# Designing a minibinder against a deazaflavin-dependent oxidoreductase

Target, a nitroreductase family deazaflavin-dependent oxidoreductase: MKSDTRRSGRWLRWMYRGGRPNRLARAMNRSWTVVHSSGLVPRLVTLEVPGRRTGRIISFPLVMADHRGERYLVAMLGQHTNWVLNLRANGDRAVLRHGRRTSVRLVEVEPAERAPILRRYLALAPGARPHIPVDRHAPLEDFHKIAAQIPVFRLTAP

Starting binder, 66 residues: DEEEEEEFAELFSAFGNFEEMRKLLETVLKKIKKMPNSKDKKKLKKLEKEVEAQLEEYDEIAKEMQ

Here is the predicted structure of the unmutated complex.
Amino acid sequence: MKSDTRRSGRWLRWMYRGGRPNRLARAMNRSWTVVHSSGLVPRLVTLEVPGRRTGRIISFPLVMADHRGERYLVAMLGQHTNWVLNLRANGDRAVLRHGRRTSVRLVEVEPAERAPILRRYLALAPGARPHIPVDRHAPLEDFHKIAAQIPVFRLTAP
Amino acid sequence: DEEEEEEFAELFSAFGNFEEMRKLLETVLKKIKKMPNSKDKKKLKKLEKEVEAQLEEYDEIAKEMQ
Repeated sequence: MKSDTRRSGRWLRWMYRGGRPNRLARAMNRSWTVVHSSGLVPRLVTLEVPGRRTGRIISFPLVMADHRGERYLVAMLGQHTNWVLNLRANGDRAVLRHGRRTSVRLVEVEPAERAPILRRYLALAPGARPHIPVDRHAPLEDFHKIAAQIPVFRLTAP
Repeated sequence: DEEEEEEFAELFSAFGNFEEMRKLLETVLKKIKKMPNSKDKKKLKKLEKEVEAQLEEYDEIAKEMQ
């Protein structure tokens, strides 16, 4: 393996190499509902947002980063990822599943404030490391250099 | 479709591999078994059975991958 950057893409391609999810992909799809929605793994949550085109509720399994008493979600695939677009179309409101269902509002964190949250997120989300071009042990300055590219949202009351 | 592919990418970023998801399921199972009996006992027992079934499926898949 040359780097972690390609690891998640290879998993996805392997899991769908016949144009359909294989047995492992189907098993993992069932598992994330339990793991991310149960409230039993503190860092793992499910975000529900209406699809901006269909209105159907779409569930997104995400890692929740805790930092200085606040809770954050990170758009590791950038500002054009579909869950961010759906969130924006819904007035920055969503439902968080973590054992219970809670209505939340997501407030985007200013780029200058993101770096310590991104470093914490990277410590909690091992599979996200290929998508964030900074080593998880790097000094904070390195996170500042890429912070503007990675939206971060604070979970707040609706 | 493309939204499903992005959701899967987000999912796999959370744990990195198959074995990590299995460990997360084991963690969930252990926590369910330690929870005190409560008003949700029926729901917890149903969840426990579901997690056990999923762990069995992972073990079967692991045998096929050998």

The binder has three helices. Helix 1 reaches target Tyr16, Trp32, Phe60, Asn82 and Gly127; helix 2 lies against target Val35 and Leu40; helix 3 follows the target from Arg23 to Val34. All structures and binding outcomes here are computed, not measured. Mutations are always in the binder, and each variant is built on and compared with the working design, the best so far.

## Variant 1

Problem: Does Phe18→Leu cost any predicted binding?

Solution: No, it gains some, and becomes the working design. In helix 2, the smaller leucine keeps target Trp11 but releases target Leu24. The binder also shifts, so the benefit may come from its overall seating.

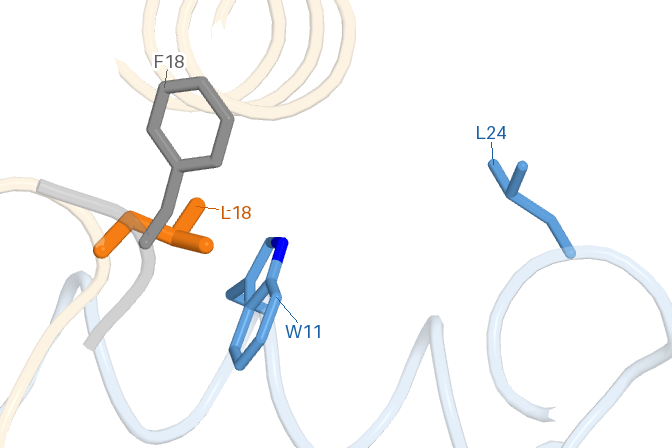
Phe18→Leu beside target Trp11 and Leu24, with the old side chain gray, the new orange and target residues blue. Here and below, any dashes link polar atoms that lie close in one sampled model; the text counts only contacts that most of the models share.

## Variant 2

Problem: State how Glu3→Val with Leu18→Trp alters the modelled interaction.

Solution: It is essentially unaltered, so neither is kept. Tryptophan adds target Leu24 and Met28, but valine loses target Asn82 and, as the pose moves, binder Glu6 releases target Thr81. Gains and losses may cancel.

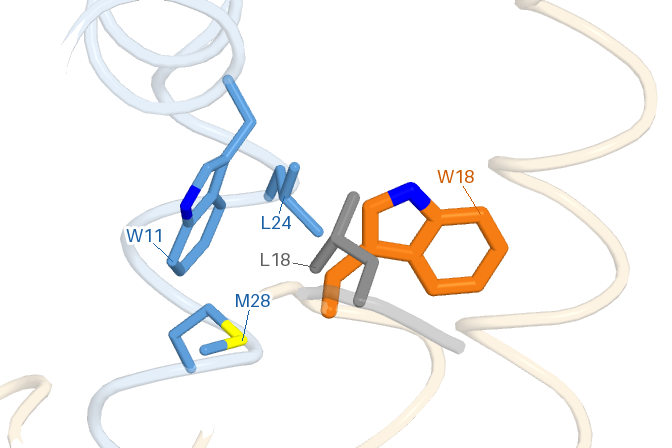
Leu18→Trp with target Trp11, Leu24 and Met28.

## Variant 3

Problem: Is Glu5→Tyr with Gln54→Trp predicted to harm or help?

Solution: Neither, apparently, and the working design stands. Position 5 only grazes the target either way. In helix 3, Trp54 trades a hydrogen bond to target Trp11 and contact with target Trp14 for packing against target Met28.

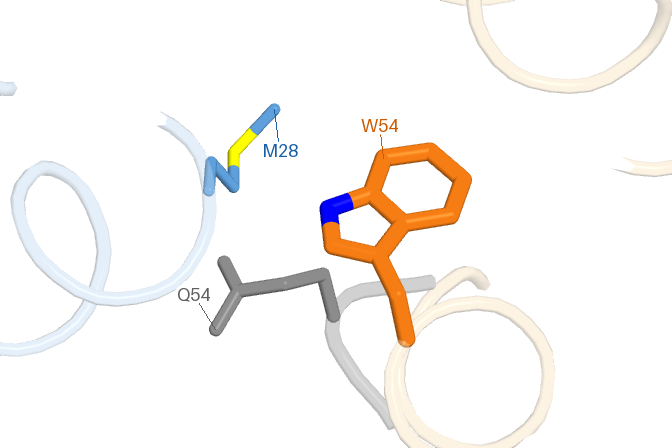
Gln54→Trp near target Met28, with the old binder overlaid on the new pose.

## Variant 4

Problem: Is the Phe8→Trp variant predicted to bind more strongly?

Solution: No, it appears comparable, so Phe8 stays. The larger ring retains target Tyr16 and exchanges target Leu12 and Met15 for Pro21, seemingly relocating hydrophobic contact without improving it.

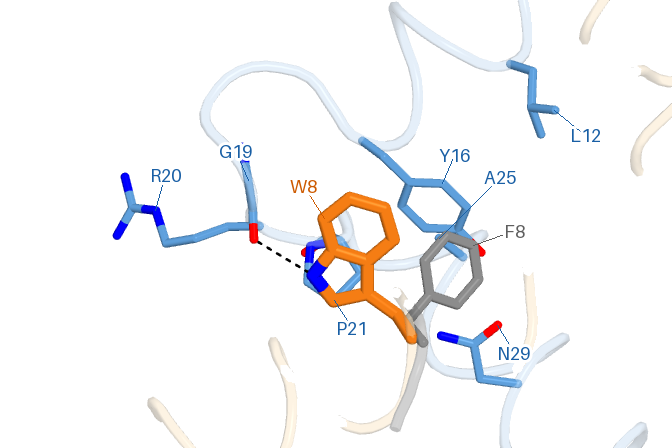
Phe8→Trp near target Leu12, Tyr16 and Pro21.

## Variant 5

Problem: Is Glu6→Leu with Glu57→Lys expected to bind worse?

Solution: No, about equally, and neither is adopted. Leu6 cannot keep glutamate's hydrogen bonds to target Thr81 and Asn82, and rests on target Phe60 instead. Lys57 reaches target Leu24, and new hydrogen bonds from binder Glu2 and Glu3 may compensate.

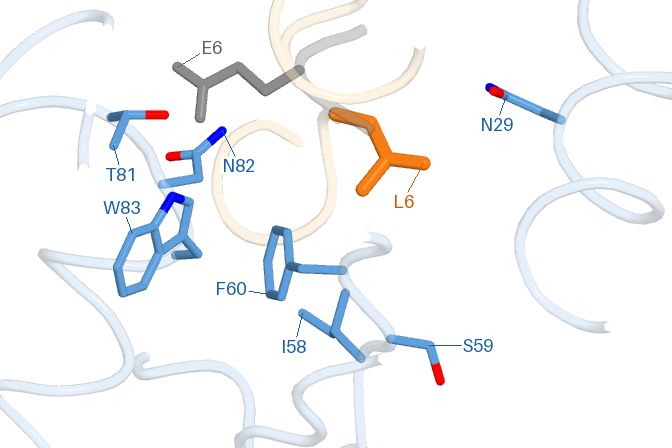
Glu6→Leu near target Phe60, Thr81 and Asn82.

## Variant 6

Problem: Do Glu7→Phe and Lys43→His cost any predicted binding?

Solution: No, binding improves, and both enter the working design. Glu7 hardly touches the target, whereas Phe7 settles against target Trp32, Phe60 and Pro61 in a shifted pose. His43 has no steady partner. Covering that nonpolar patch is the likelier cause, though neither mutation is tested alone.

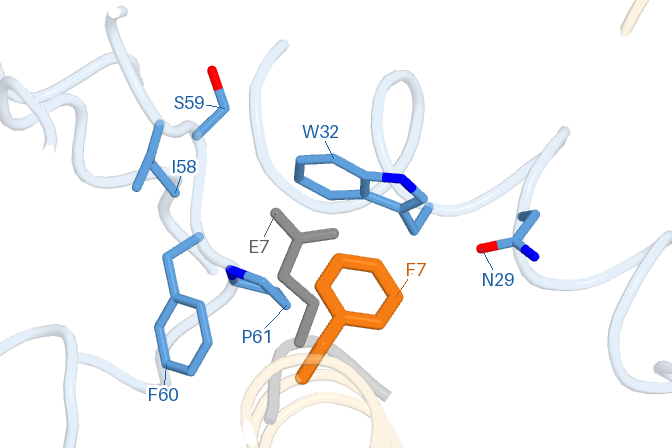
Glu7→Phe with target Trp32, Phe60 and Pro61.

## Variant 7

Problem: State how Ala9→Lys with Leu24→Asn alters the modelled interaction.

Solution: It changes little, and both are set aside. Lys9 extends to target Leu12, Leu77 and His131, while polar Asn24 loosens helix 2's packing on target Val35 and Leu44. One may offset the other.

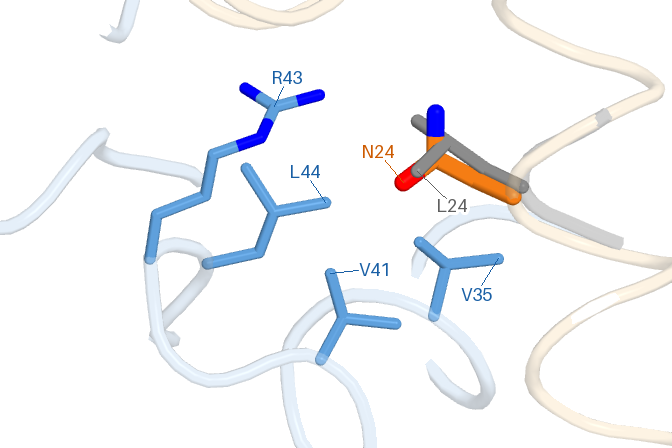
Leu24→Asn near target Val35 and Leu44.

## Variant 8

Problem: Is Lys31→Leu with Ile32→Leu predicted to harm or help?

Solution: Harm, apparently, so both are dropped. Both leucines touch target Leu40, but Lys31's hydrogen bond to its backbone disappears, and binder Phe8 loses target Leu12 and Met15. Extra hydrophobic contact may be poor payment for that bond.

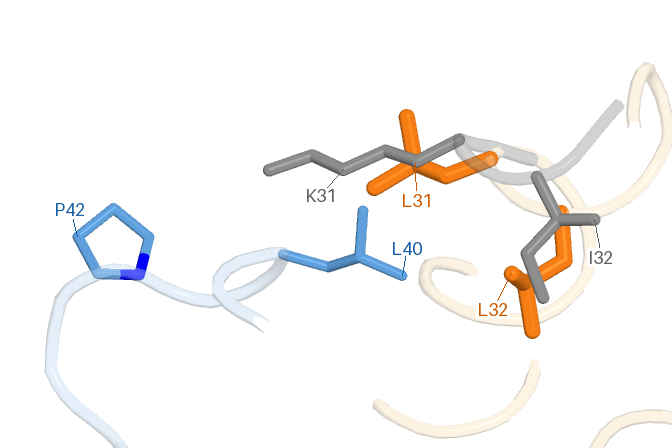
Lys31→Leu and Ile32→Leu beside target Leu40 and Pro42.

## Variant 9

Problem: Is the Ser13→Trp variant predicted to bind more strongly?

Solution: No, far more weakly, and it is discarded. Tryptophan keeps serine's contacts with target Met76, Gly127 and Ala128 and adds Leu77 and His131. However, binder Phe7 loses target Trp32 and Phe60, suggesting that the bulky ring levers helix 1 out of place.

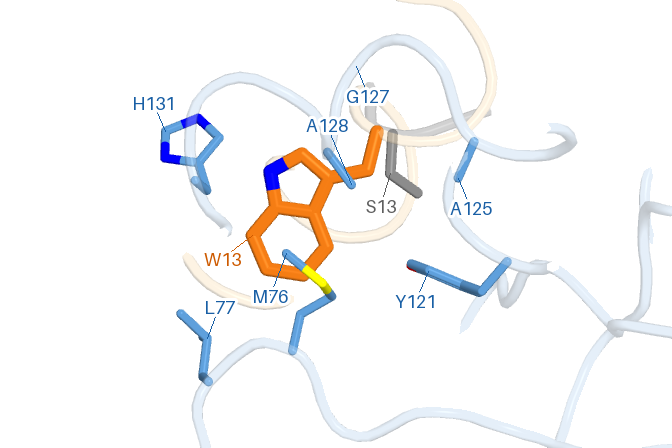
Ser13→Trp among target Met76, Leu77, Gly127, Ala128 and His131.

## Variant 10

Problem: Is Glu6→Lys expected to bind worse?

Solution: Yes, worse, so Glu6 stays. Lysine retains target Leu77 but loses the hydrogen bonds to target Thr81 and Asn82. Variant 5 loses these too without a net penalty, so the positive charge, or a lack of compensating contacts, may matter here.

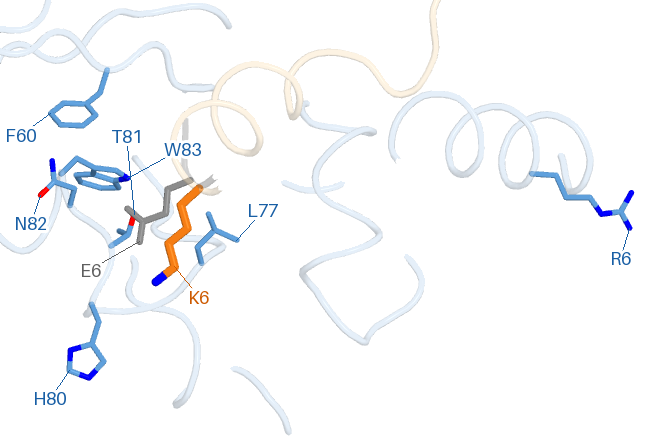
Glu6→Lys near target Leu77, Thr81 and Asn82.

## Variant 11

Problem: Do Ser13→Ile and Glu50→Asp cost any predicted binding?

Solution: No, they gain binding, and both join the working design. Ile13 adds target Leu77 while preserving the backbone hydrogen bond to target Gly127; Asp50 newly touches target Val34. A medium hydrophobic side chain plausibly fits where tryptophan crowds, but the credit belongs to the pair.

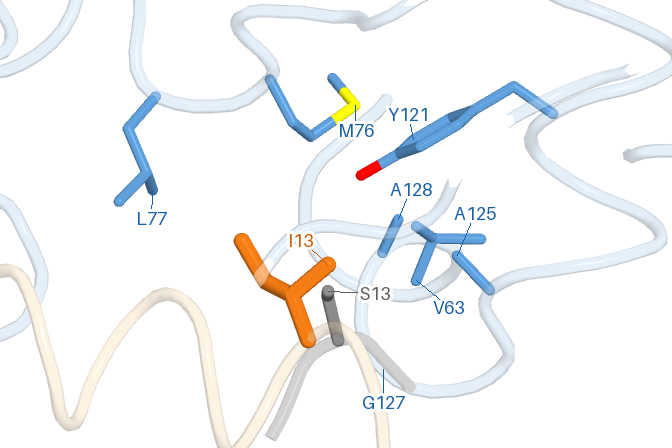
Ser13→Ile among target Met76, Leu77, Gly127 and Ala128.

## Variant 12

Problem: State how Glu5→Ala alters the modelled interaction.

Solution: It is about the same, and Glu5 remains. Alanine still touches target Leu12 and Tyr16, and its backbone hydrogen-bonds to the latter. The carboxylate seems dispensable here.

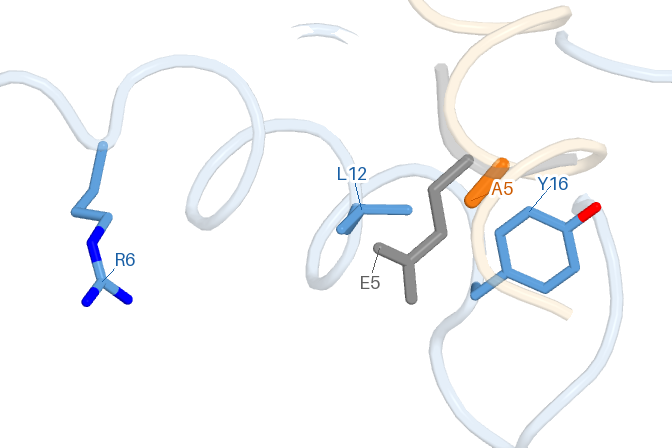
Glu5→Ala beside target Leu12 and Tyr16.

## Variant 13

Problem: Is Leu11→Ile with Ile13→Val predicted to harm or help?

Solution: Harm, apparently, so neither carries forward. Ile11 loses target Asn29, the shorter Val13 loses target Leu77, and binder Glu10 no longer bonds to target Trp83. Helix 1 may be sensitive to small changes in side-chain shape.

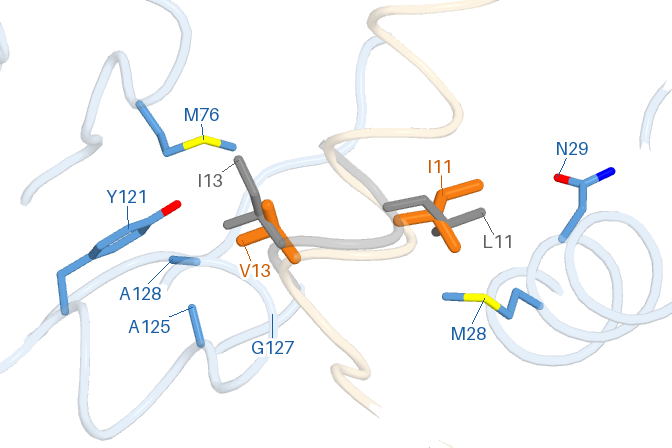
Leu11→Ile and Ile13→Val near target Met28, Asn29, Met76 and Ala128.

## Variant 14

Problem: Is the Leu25→Asn, Gln54→Leu variant predicted to bind more strongly?

Solution: No, more weakly, and it is dropped. Position 25 stays marginal. Leu54 gains target Val34 but cannot hydrogen-bond to target Ser31, and binder Tyr58 loses target Leu24 and Ser31. Since variant 3 tolerates replacing Gln54, the lost bond may not be the whole explanation.

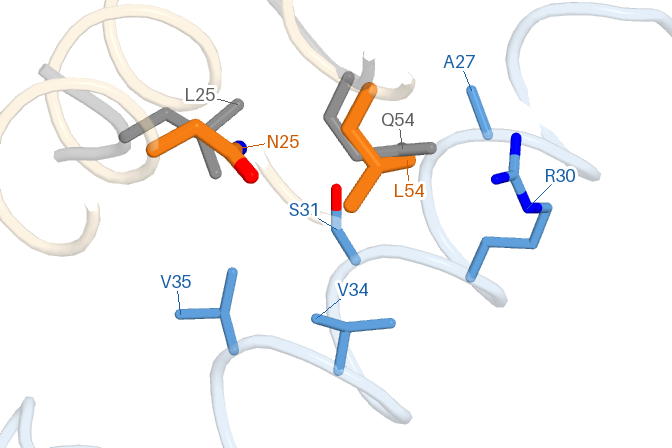
Leu25→Asn and Gln54→Leu near target Ser31, Val34 and Val35.

## Variant 15

Problem: Is Glu6→Trp with Leu11→Trp expected to bind worse?

Solution: Yes, far worse, and both are discarded. No reliable arrangement of the complex emerges, so new contacts cannot be read. Glu6 ordinarily bonds to target Asn82 and Trp83, while Leu11 nestles against target Met28, Trp32 and Pro61. Either site may lack room for tryptophan.

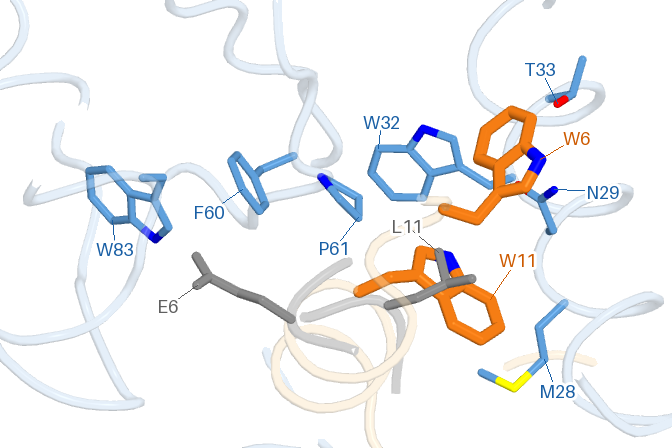
Glu6→Trp and Leu11→Trp laid onto the earlier pose, near target Met28, Trp32, Phe60 and Trp83.

## Variant 16

Problem: Do Glu3→Asp and Phe15→His cost any predicted binding?

Solution: No, binding strengthens, and this becomes the working design. Asp3 gains a hydrogen bond to target Asn82. His15 keeps target Trp32, trades target Met28 and Ser31 for Leu44, and hydrogen-bonds to target His36, which phenylalanine's ring cannot do. Either bond could contribute, as could the accompanying shift in pose.

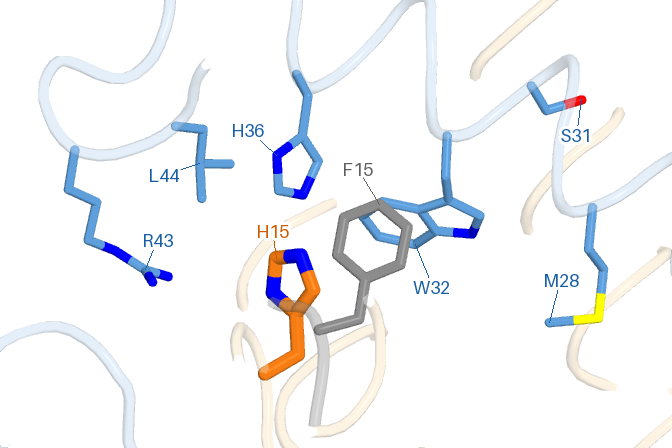
Phe15→His near target Trp32, His36 and Leu44.

## Variant 17

Problem: State how Glu5→Ala with Phe8→Met alters the modelled interaction.

Solution: It is diminished, so neither is kept. Met8 preserves phenylalanine's partners and adds target Asn29, but Ala5 only brushes target Tyr16, and binder Asp3 loses its bond to target Asn82. Alanine's earlier neutrality casts suspicion on the flexible methionine, though the working design has since changed.

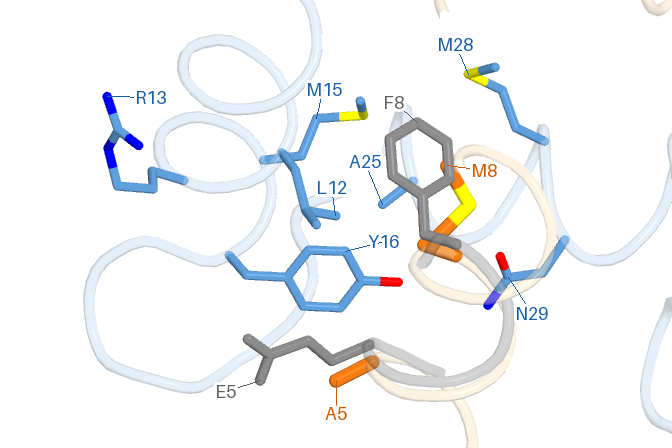
Glu5→Ala and Phe8→Met near target Leu12, Met15, Tyr16 and Met28.

## Variant 18

Problem: Is Phe8→Trp, on this working design, predicted to harm or help?

Solution: Harm, apparently, so Phe8 stays. Tryptophan gains target Trp11 and a hydrogen bond to target Asn29 but leaves target Leu12 and Tyr16; binder Glu4 and Glu5 also lose contacts with that tyrosine. The same mutation is neutral in variant 4, suggesting that tolerance for bulk depends on how helix 1 sits.

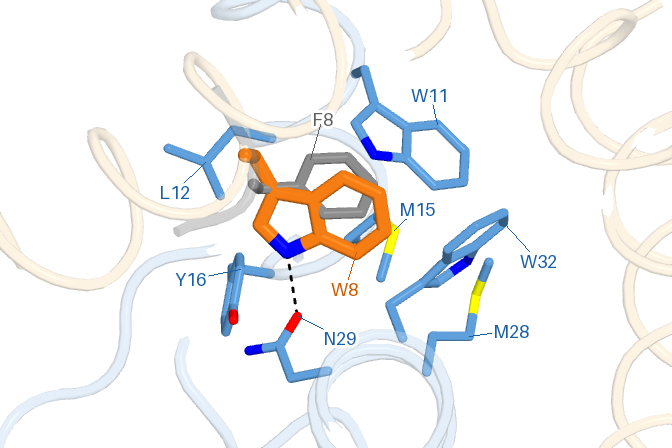
Phe8→Trp among target Trp11, Leu12, Tyr16 and Asn29.

## What the target wants

Variant 16 is the best overall, with a confidently modelled interface and far better predicted binding than the start. It carries Glu3→Asp, Glu7→Phe, Ser13→Ile, Phe15→His, Phe18→Leu, Lys43→His and Glu50→Asp.

Final binder: DEDEEEFFAELFIAHGNLEEMRKLLETVLKKIKKMPNSKDKKHLKKLEKDVEAQLEEYDEIAKEMQ

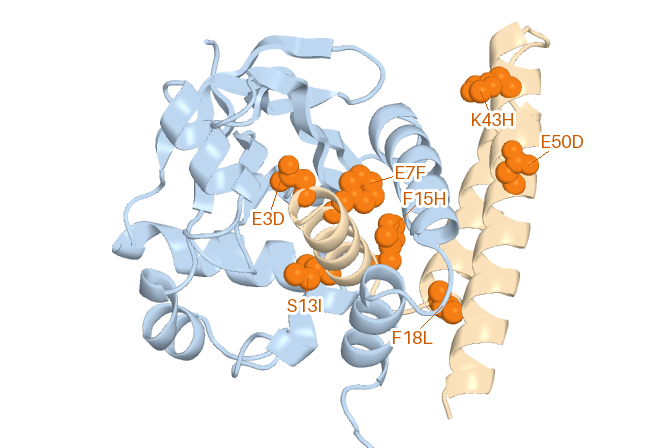
The final complex, with the target pale blue, the binder pale orange and side chains that differ from the start as orange spheres.

The predictions favor a closely fitted hydrophobic face on helix 1: Phe7 against target Trp32, Phe60 and Pro61, Phe8 against target Leu12 and Tyr16, Leu11 against target Trp32, and Ile13 against target Met76 and Leu77. Around it they favor hydrogen-bonding side chains: Asp3 and Glu6 for target Asn82, Glu10 for target Trp83, His15 for target His36, Lys31 for the backbone of target Leu40, and Gln54 for target Ser31. Several of these preferences rest on paired mutations or modelled contacts alone.

The predictions argue against tryptophan at binder position 13, at 6 and 11 together, or at 8 in the final pose, and against lysine at 6. A larger side chain's extra contacts seem worthwhile only if the rest of helix 1 stays seated.